Scientist: The target is a group-specific protein from Brevibacillus, possibly a single domain of it: MDSKSFVTFQDYISHYAIDMDYLKKGCERPDDWDKDFLFVDKWDKFDIQYTNKMYRINRFPTLIQNWDKYNQAEIFYDTDKEIKEQQDYLELERKFLNVFRNLWTCSRTFVESSISYKDIFPEDIDQNKLKELQEKLFESIMEVSELKDLEFLLKLNLRDYISTCLYFVDLNLIIWPGDFACPTYLTDQSNREFLEKICNVEGVYLCPLDS

The starting design is this minibinder: MDKNEVFKKFQETKRSHNLEAMFDFLDFLDELIENSDDEDFKDMVRHIKLLMILEVRKFIKFKPR

Predicted complex (target, then binder):
Amino acid sequence: MDSKSFVTFQDYISHYAIDMDYLKKGCERPDDWDKDFLFVDKWDKFDIQYTNKMYRINRFPTLIQNWDKYNQAEIFYDTDKEIKEQQDYLELERKFLNVFRNLWTCSRTFVESSISYKDIFPEDIDQNKLKELQEKLFESIMEVSELKDLEFLLKLNLRDYISTCLYFVDLNLIIWPGDFACPTYLTDQSNREFLEKICNVEGVYLCPLDS
Amino acid sequence: MDKNEVFKKFQETKRSHNLEAMFDFLDFLDELIENSDDEDFKDMVRHIKLLMILEVRKFIKFKPR
């Protein structure tokens, strides 16, 4: 089977038929978001193209067998509690952040996000950083060249405030973080064992979606 | 209903892992948008609607067999 190495993020996007014209033309804040958010539109194409290359980076070593049991064991960020009162959440968040930090050191990383929407952000975050990232990610894909930007986006994502899609182009890897069960598209299977090792070192698991 | 209450209801609906509840919530958000004159509130509700749509698509992919 042929593996692809891509010279640029644009080459990667073009290879998987991600519509860059839609990205450039349709990314204003439309009144009807369910039709025009580029990330959502691309998920259907990824599902079709990558059915046998789909994974989940998951808190548990197996796929969800019983939603009732899963719901009882699931850990969520609680907006009504102080950060220090949520030790179990913070420990799990740290594991996932470490996975993403490690992946970020190994690959040029690009991001799409819903952060440019106004409202529904905690008051105790760095408001200057928020405004900076809202501007950079408005109708745009941004290269994440600063660790602090990665961490800011991921914390907001894992805490339910935004959606974020990460493109690790040198690893042929796309991850949609959220709920500690992160949909993952790995198009180059030669990187599977590396990704699995990074996950396992932090006590999380790379689970095939269909197993 | 204020913005914090809408956000909290989003989190509860997401955590239910109940597809019917998620669709009902999307209809509720559409009603909030239709019945409000406050553009800032409507923009926030539209963002939450996007987040819920994304959760529905994620849930469908991870539904137990």
């Amino acid at each position: 089977m042929d593996s692809k190495s891509f010279v640029t993020f644009q080459d990667y996007i073009s290879h998987y038929a991600i519509d860059m014209d839609y990205l450039k033309k349709g990314c204003e804040r439309p009144d009807d978001w369910d039709k025009d958010f580029l990330f959502v539109d691309k998920w259907d194409k990824f599902d079709i193209q990558y059915t046998n290359k789909m994974y989940r980076i998951n808190r548990f070593p197996t796929l969800i067998q019983n939603w009732d049991k899963y719901n009882q064991a699931e850990i969520f960020y609680d907006t009504d509690k102080e950060i220090k009162e949520q030790q179990d959440y913070l420990e799990l968040e740290r594991k996932f952040l470490n996975v993403f930090r490690n992946l970020w050191t190994c690959s040029r990383t690009f991001v799409e996000s819903s952060i440019s929407y106004k409202d529904i952000f905690p008051e105790d975050i760095d408001q200057n950083k928020l405004k900076e990232l809202q501007e950079k990610l408005f109708e745009s894909i941004m290269e994440v060249s600063e660790l602090k930007d990665l961490e800011f986006l991921l914390k907001l994502n894992l805490r339910d405030y935004i959606s974020t899609c990460l493109y690790f182009v040198d690893l042929n890897l796309i991850i949609w973080p959220g709920d500690f069960a992160c949909p993952t598209y790995l198009t180059d299977q030669s990187n599977r064992e590396f990704l699995e090792k990074i996950c396992n070192v932090e006590g999380v698991y790379l689970c095939p979606l269909d197993s | 209903m204020d913005k914090n209450e809408v956000f909290k209801k989003f989190q509860e609906t997401k955590r239910s892992h109940n597809l019917e509840a998620m669709f009902d919530f999307l209809d509720f958000l559409d009603e909030l948008i239709e019945n409000s004159d406050d553009e800032d509130f409507k923009d926030m509700v539209r963002h939450i609607k996007l987040l819920m749509i994304l959760e529905v698509r994620k849930f469908i992919k991870f539904k137990p067999r």

Colleague: All the structures and binding effects we discuss are computed predictions, not measurements.

Scientist: In the first trial, is the binder's K49T/L50V variant an improvement over the starting design?

Colleague: No, it is predicted to be on par, so neither change is kept. The binder's Leu50 lies against the target's Trp33, Phe37 and Tyr117. The shorter valine loses Trp33 but still reaches the other two, which seems to be enough. Position 49 has no lasting contact with the target as either lysine or threonine.

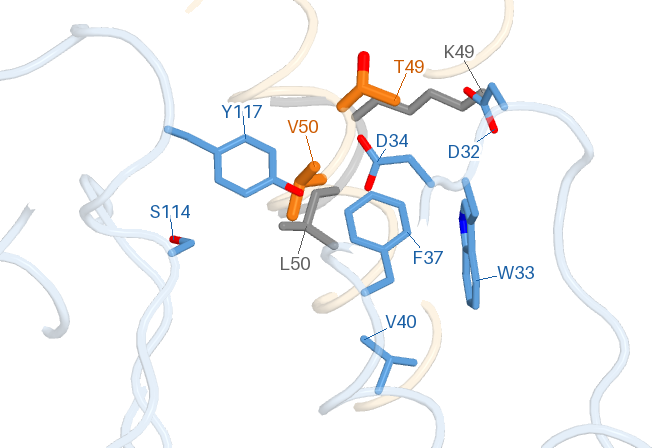
L50V and K49T near the target's Trp33, Phe37 and Tyr117, with old side chains in gray, new ones in orange and target residues in blue. Throughout, dashed lines are the polar contacts of just the one model drawn; the text counts only contacts that most of the models share.

Scientist: What does L51F do to binding?

Colleague: It weakens predicted binding, and is dropped. Leu51, on the binder's third helix, nestles against the target's Ile162 and Ser163. Phenylalanine meets the target's Lys118 instead, and the binder shifts. Although new hydrogen bonds form, those from the binder's Gln11 and His47 to the target's Asp160 and Ser114 disappear. The ring is probably too bulky for the leucine's place.

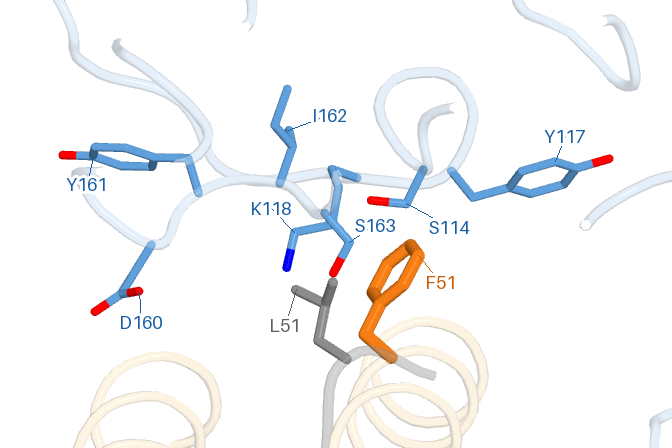
L51F with the target's Lys118, Ile162 and Ser163.

Scientist: Is L51Q/F62Q harmful or helpful?

Colleague: Very harmful, by the prediction, so we leave it. The binder's Gln51 trades contact with the target's Ile162 and Ser163 for a hydrogen bond to Ser114. The binder's Phe62 rests against the target's Arg56, Pro183 and Leu209; glutamine there keeps Pro183 and bonds to Arg56 through its own backbone, but loses Leu209. Polar contacts seem a poor substitute for hydrophobic packing, though the damage can't be divided between the changes.

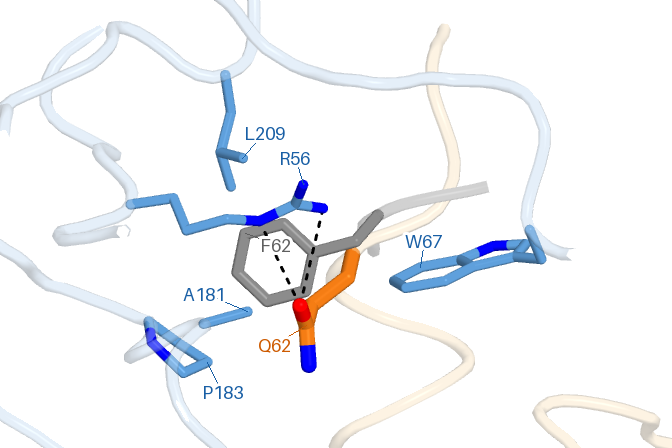
F62Q with the target's Arg56, Pro183 and Leu209.

Scientist: Does K14Y/D43R strengthen binding to the target?

Colleague: No, predicted binding gets much weaker, and both changes are discarded. Lys14, on the binder's first helix, forms salt bridges with the target's Asp160 and Asp179, while the binder's Asp43 has no regular partner. The variant can't be placed reliably on the target, so its contacts are unknown. Losing the positive charge between those aspartates is a plausible cause, but Arg43 could contribute.

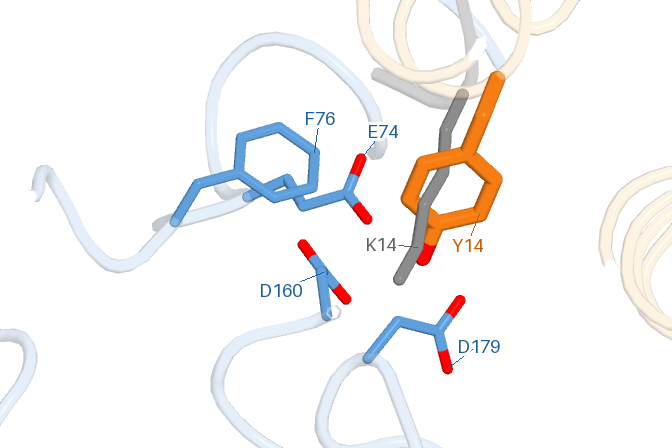
K14Y with the target's Asp160 and Asp179.

Scientist: Does the L50N/P64R variant bind more tightly than the running best?

Colleague: No, computed binding is essentially unchanged, and the starting design stays. The binder's Asn50 gives up the leucine's aromatic neighbors and only grazes the target's Lys35. In the binder's tail, Pro64 touches the target's Ile64 and Trp67, whereas arginine finds no stable partner. Either those lost contacts matter little, or new ones compensate, such as a hydrogen bond from the binder's His47 to the backbone of the target's Tyr161.

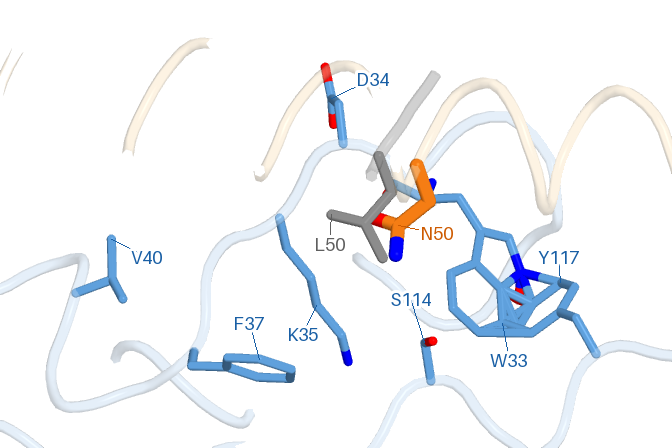
L50N with the target's Trp33, Lys35, Phe37 and Tyr117.

Scientist: Could you check whether F7H/K63R gives the target a stronger partner?

Colleague: The prediction is an equivalent one, so it isn't carried forward. The binder's Phe7 sits against the target's Asp160 and Tyr161. Histidine keeps a ring against Tyr161 and hydrogen-bonds to the Asp160 backbone, apparently an even trade. The binder's residue 63 just brushes the target's Trp67, whether lysine or arginine.

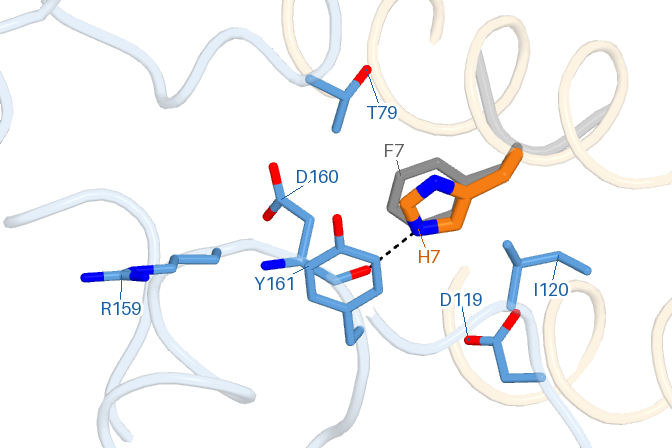
F7H with the target's Asp160 and Tyr161.

Scientist: Is L50I an improvement over the running best?

Colleague: No, it is modelled as on par, and Leu50 stays. Isoleucine keeps contact with the target's Tyr117 and exchanges Trp33 and Phe37 for Asp36. Together with the valine and asparagine variants, this suggests that the binder's position 50 is tolerant.

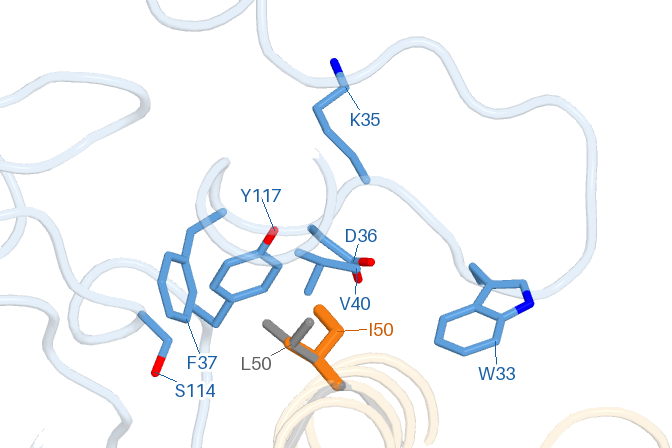
L50I with the target's Trp33, Asp36, Phe37 and Tyr117.

Scientist: What does L51Y do to binding?

Colleague: It sharply weakens predicted binding, so Leu51 remains. The tyrosine looks well connected: it keeps the target's Ile162 and Ser163, reaches Lys118 and hydrogen-bonds to the Ile162 backbone. But as with phenylalanine, the binder's Phe7 and Gln11 lose their hold on the target's Asp160, and its His47 loses Ser114. A large ring here seems to win local contacts at the expense of the wider fit.

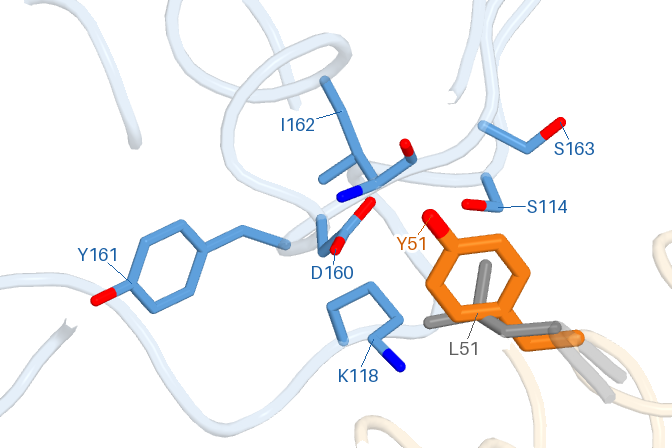
L51Y with the target's Lys118, Ile162 and Ser163.

Scientist: Is K61L harmful or helpful?

Colleague: Helpful, according to the prediction, and it becomes the running best. Lys61, near the end of the binder's third helix, forms a salt bridge with the target's Asp47. Leucine gives that up to lie against the target's Trp43. Covering an aromatic surface may be worth more than an ion pair that competes with water. Elsewhere, the binder's Arg57 gains a salt bridge with the target's Asp36, and its Glu55 no longer sits close to the like-charged Asp179.

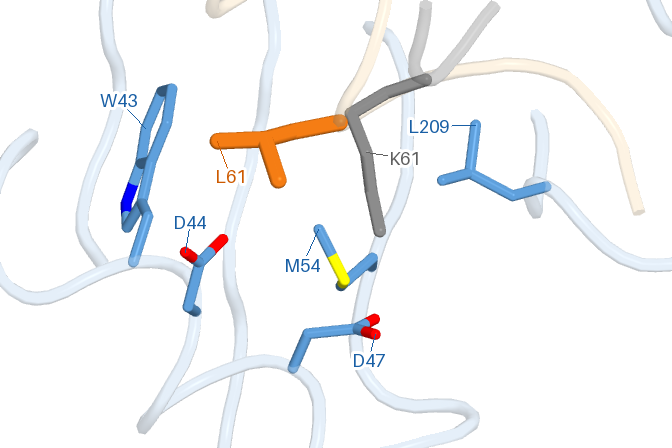
K61L with the target's Trp43 and Asp47.

Scientist: With Leu61 in place, does K58Y/R65N strengthen binding?

Colleague: No, binding is expected to get far weaker, and neither change stays. The binder's Lys58 runs along the target's Trp176 and Pro183. Tyrosine keeps Pro183 and bonds to the backbone of the target's Ala181, but loses Trp176. The binder's last residue, Arg65, has a salt bridge with the target's Asp47 and a backbone hydrogen bond with Leu209; asparagine loses both and touches Trp67 instead. Either change could be responsible.

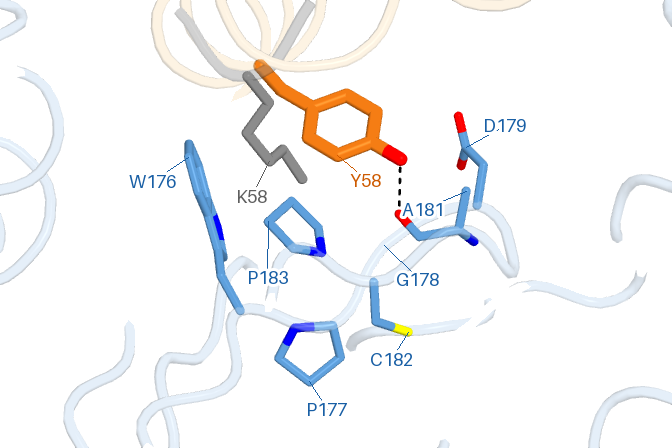
K58Y with the target's Trp176, Ala181 and Pro183.

Scientist: Does the H47Y/R57K variant bind more tightly than the running best?

Colleague: Yes, it is predicted to bind more tightly, so both changes join K61L in the running best. The binder's His47 hydrogen-bonds to the target's Ser114 and Asp119 and leans on Tyr117. Tyrosine loses Asp119 but keeps the other two, extends to Lys118 and Ile120, and hydrogen-bonds to the Tyr161 backbone. The binder's Lys57 preserves the arginine's contact with the target's Val40 and salt bridge with Asp36, losing a bond to the Val40 backbone. The longer reach of tyrosine is the likelier explanation, but this trial doesn't separate the changes.

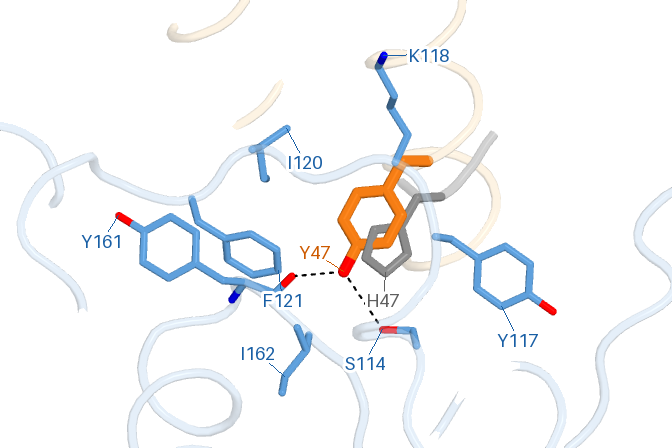
H47Y with the target's Ser114, Tyr117, Lys118, Ile120 and Tyr161.

Scientist: Does K58E give the target a stronger partner than that design?

Colleague: No, a weaker one in the prediction, so Lys58 is retained. Glutamate still lies along the target's Trp176 and Pro183, but loses the lysine's hydrogen bond to the Pro177 backbone. A carboxylate can't donate to a backbone carbonyl, and negative charge may also be unwelcome in the neighborhood of the target's Asp179.

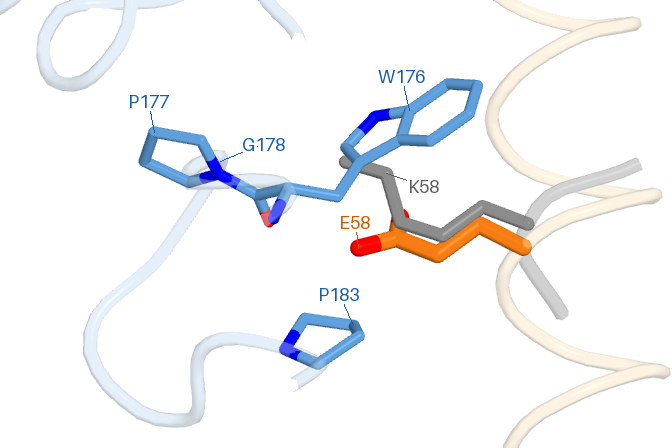
K58E with the target's Trp176, Pro177 and Pro183.

Scientist: Is R46E an improvement over the running best?

Colleague: No, it is computed to be on par and isn't adopted. Neither arginine nor glutamate at the binder's position 46 stays in touch with the target, which probably explains why this charge reversal matters so little.

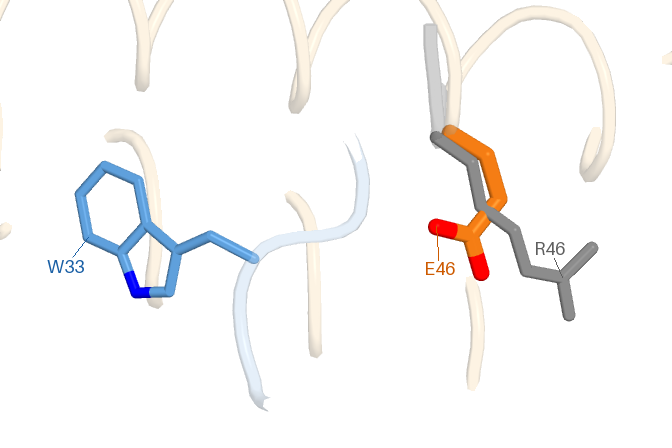
R46E with the target's Trp33.

Scientist: What does K14M/I53K do to binding?

Colleague: It greatly weakens modelled binding, and is set aside. The binder's Met14 still touches the target's Asp160, but can't form the salt bridges to Asp160 and Asp179, and the binder's Gln11 loses its hydrogen bond to Asp160 too. The binder's Ile53 only skims the target's Asp32, while lysine there gains a salt bridge with Asp34. Both variants lacking Lys14 fare badly, which points to its charge, although each carries a second change.

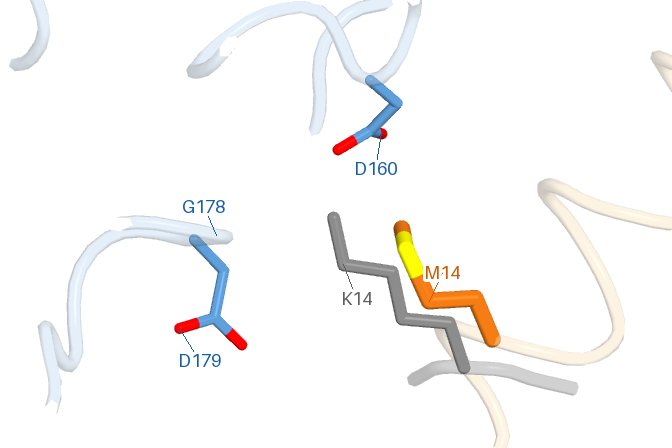
K14M with the target's Asp160 and Asp179.

Scientist: Is D27N/Y47H harmful or helpful?

Colleague: Harmful, as predicted binding falls, so the running best stands. Position 27, on the binder's second helix, stays clear of the target in both forms. The binder's His47 bonds to the target's Ser114 and Asp119, but loses the tyrosine's contacts with Lys118, Ile120 and the Tyr161 backbone. Since Lys57 is still present, this supports Tyr47 as the source of the earlier gain, provided D27N is as quiet as it looks.

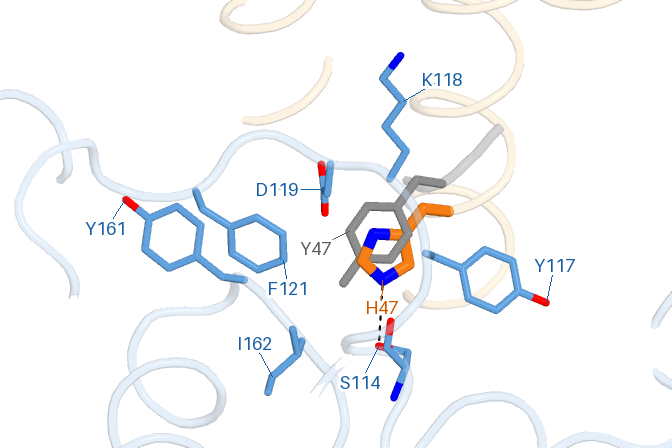
Y47H with the target's Ser114, Tyr117, Lys118, Asp119 and Tyr161.

Scientist: Does Y47H/K58Q strengthen binding?

Colleague: No, predicted binding gets weaker, and neither change is kept. The binder's His47 again falls short of the target's Ile120 and Tyr161. Its Gln58 stays against the target's Trp176 and Pro183, with a hydrogen bond to the backbone of Trp176 in place of Pro177. The histidine could account for the decline, so the effect of glutamine itself is unclear.

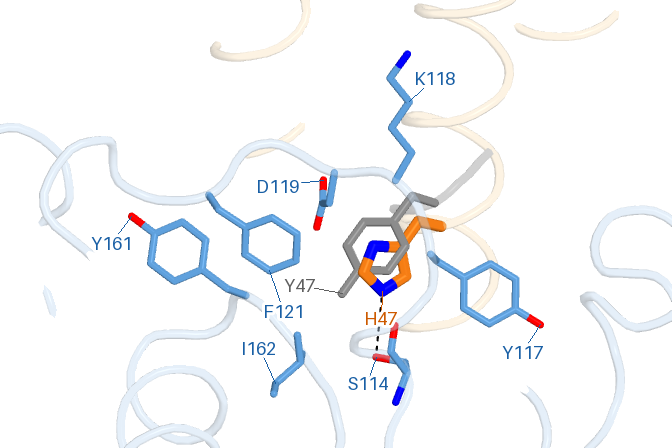
Y47H with the target's Ser114, Tyr117, Asp119 and Tyr161.

Scientist: Which design is best overall?

Colleague: The one carrying H47Y/R57K/K61L. It is predicted to bind far better than the starting design, with a confidently modelled interface. Its sequence is: MDKNEVFKKFQETKRSHNLEAMFDFLDFLDELIENSDDEDFKDMVRYIKLLMILEVKKFILFKPR

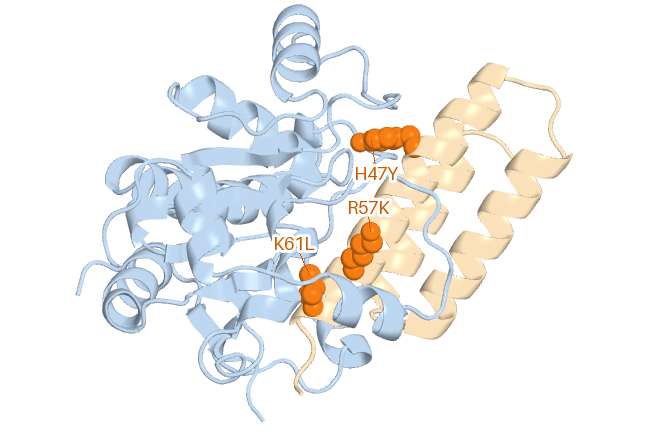
The whole final complex, with the target in pale blue, the binder in pale orange and the side chains that differ from the start as orange spheres.

Scientist: What does this target want from a binder?

Colleague: The predictions favor a third helix with closely fitted, largely hydrophobic side chains. That means tyrosine at binder position 47, spanning the target's Ser114, Ile120 and Tyr161, leucine at 51 against Ile162, and leucine at 61 against Trp43. Phe62, beside the target's Pro183 and Leu209, also looks worth keeping, though it is never changed alone.

They also favor lysine at binder position 58, along the target's Trp176 and bonded to the Pro177 backbone, and probably at 14, between Asp160 and Asp179. Lys57 keeps a salt bridge with the target's Asp36, without evidence that it beats arginine. Binder positions 46 and 50 appear forgiving, as do 7, 49, 63 and 64 for the substitutions tried.

The things to avoid are aromatic rings at 51, negative charge at 58 and, more tentatively, an uncharged residue at 14, histidine at 47, or glutamines replacing both Leu51 and Phe62.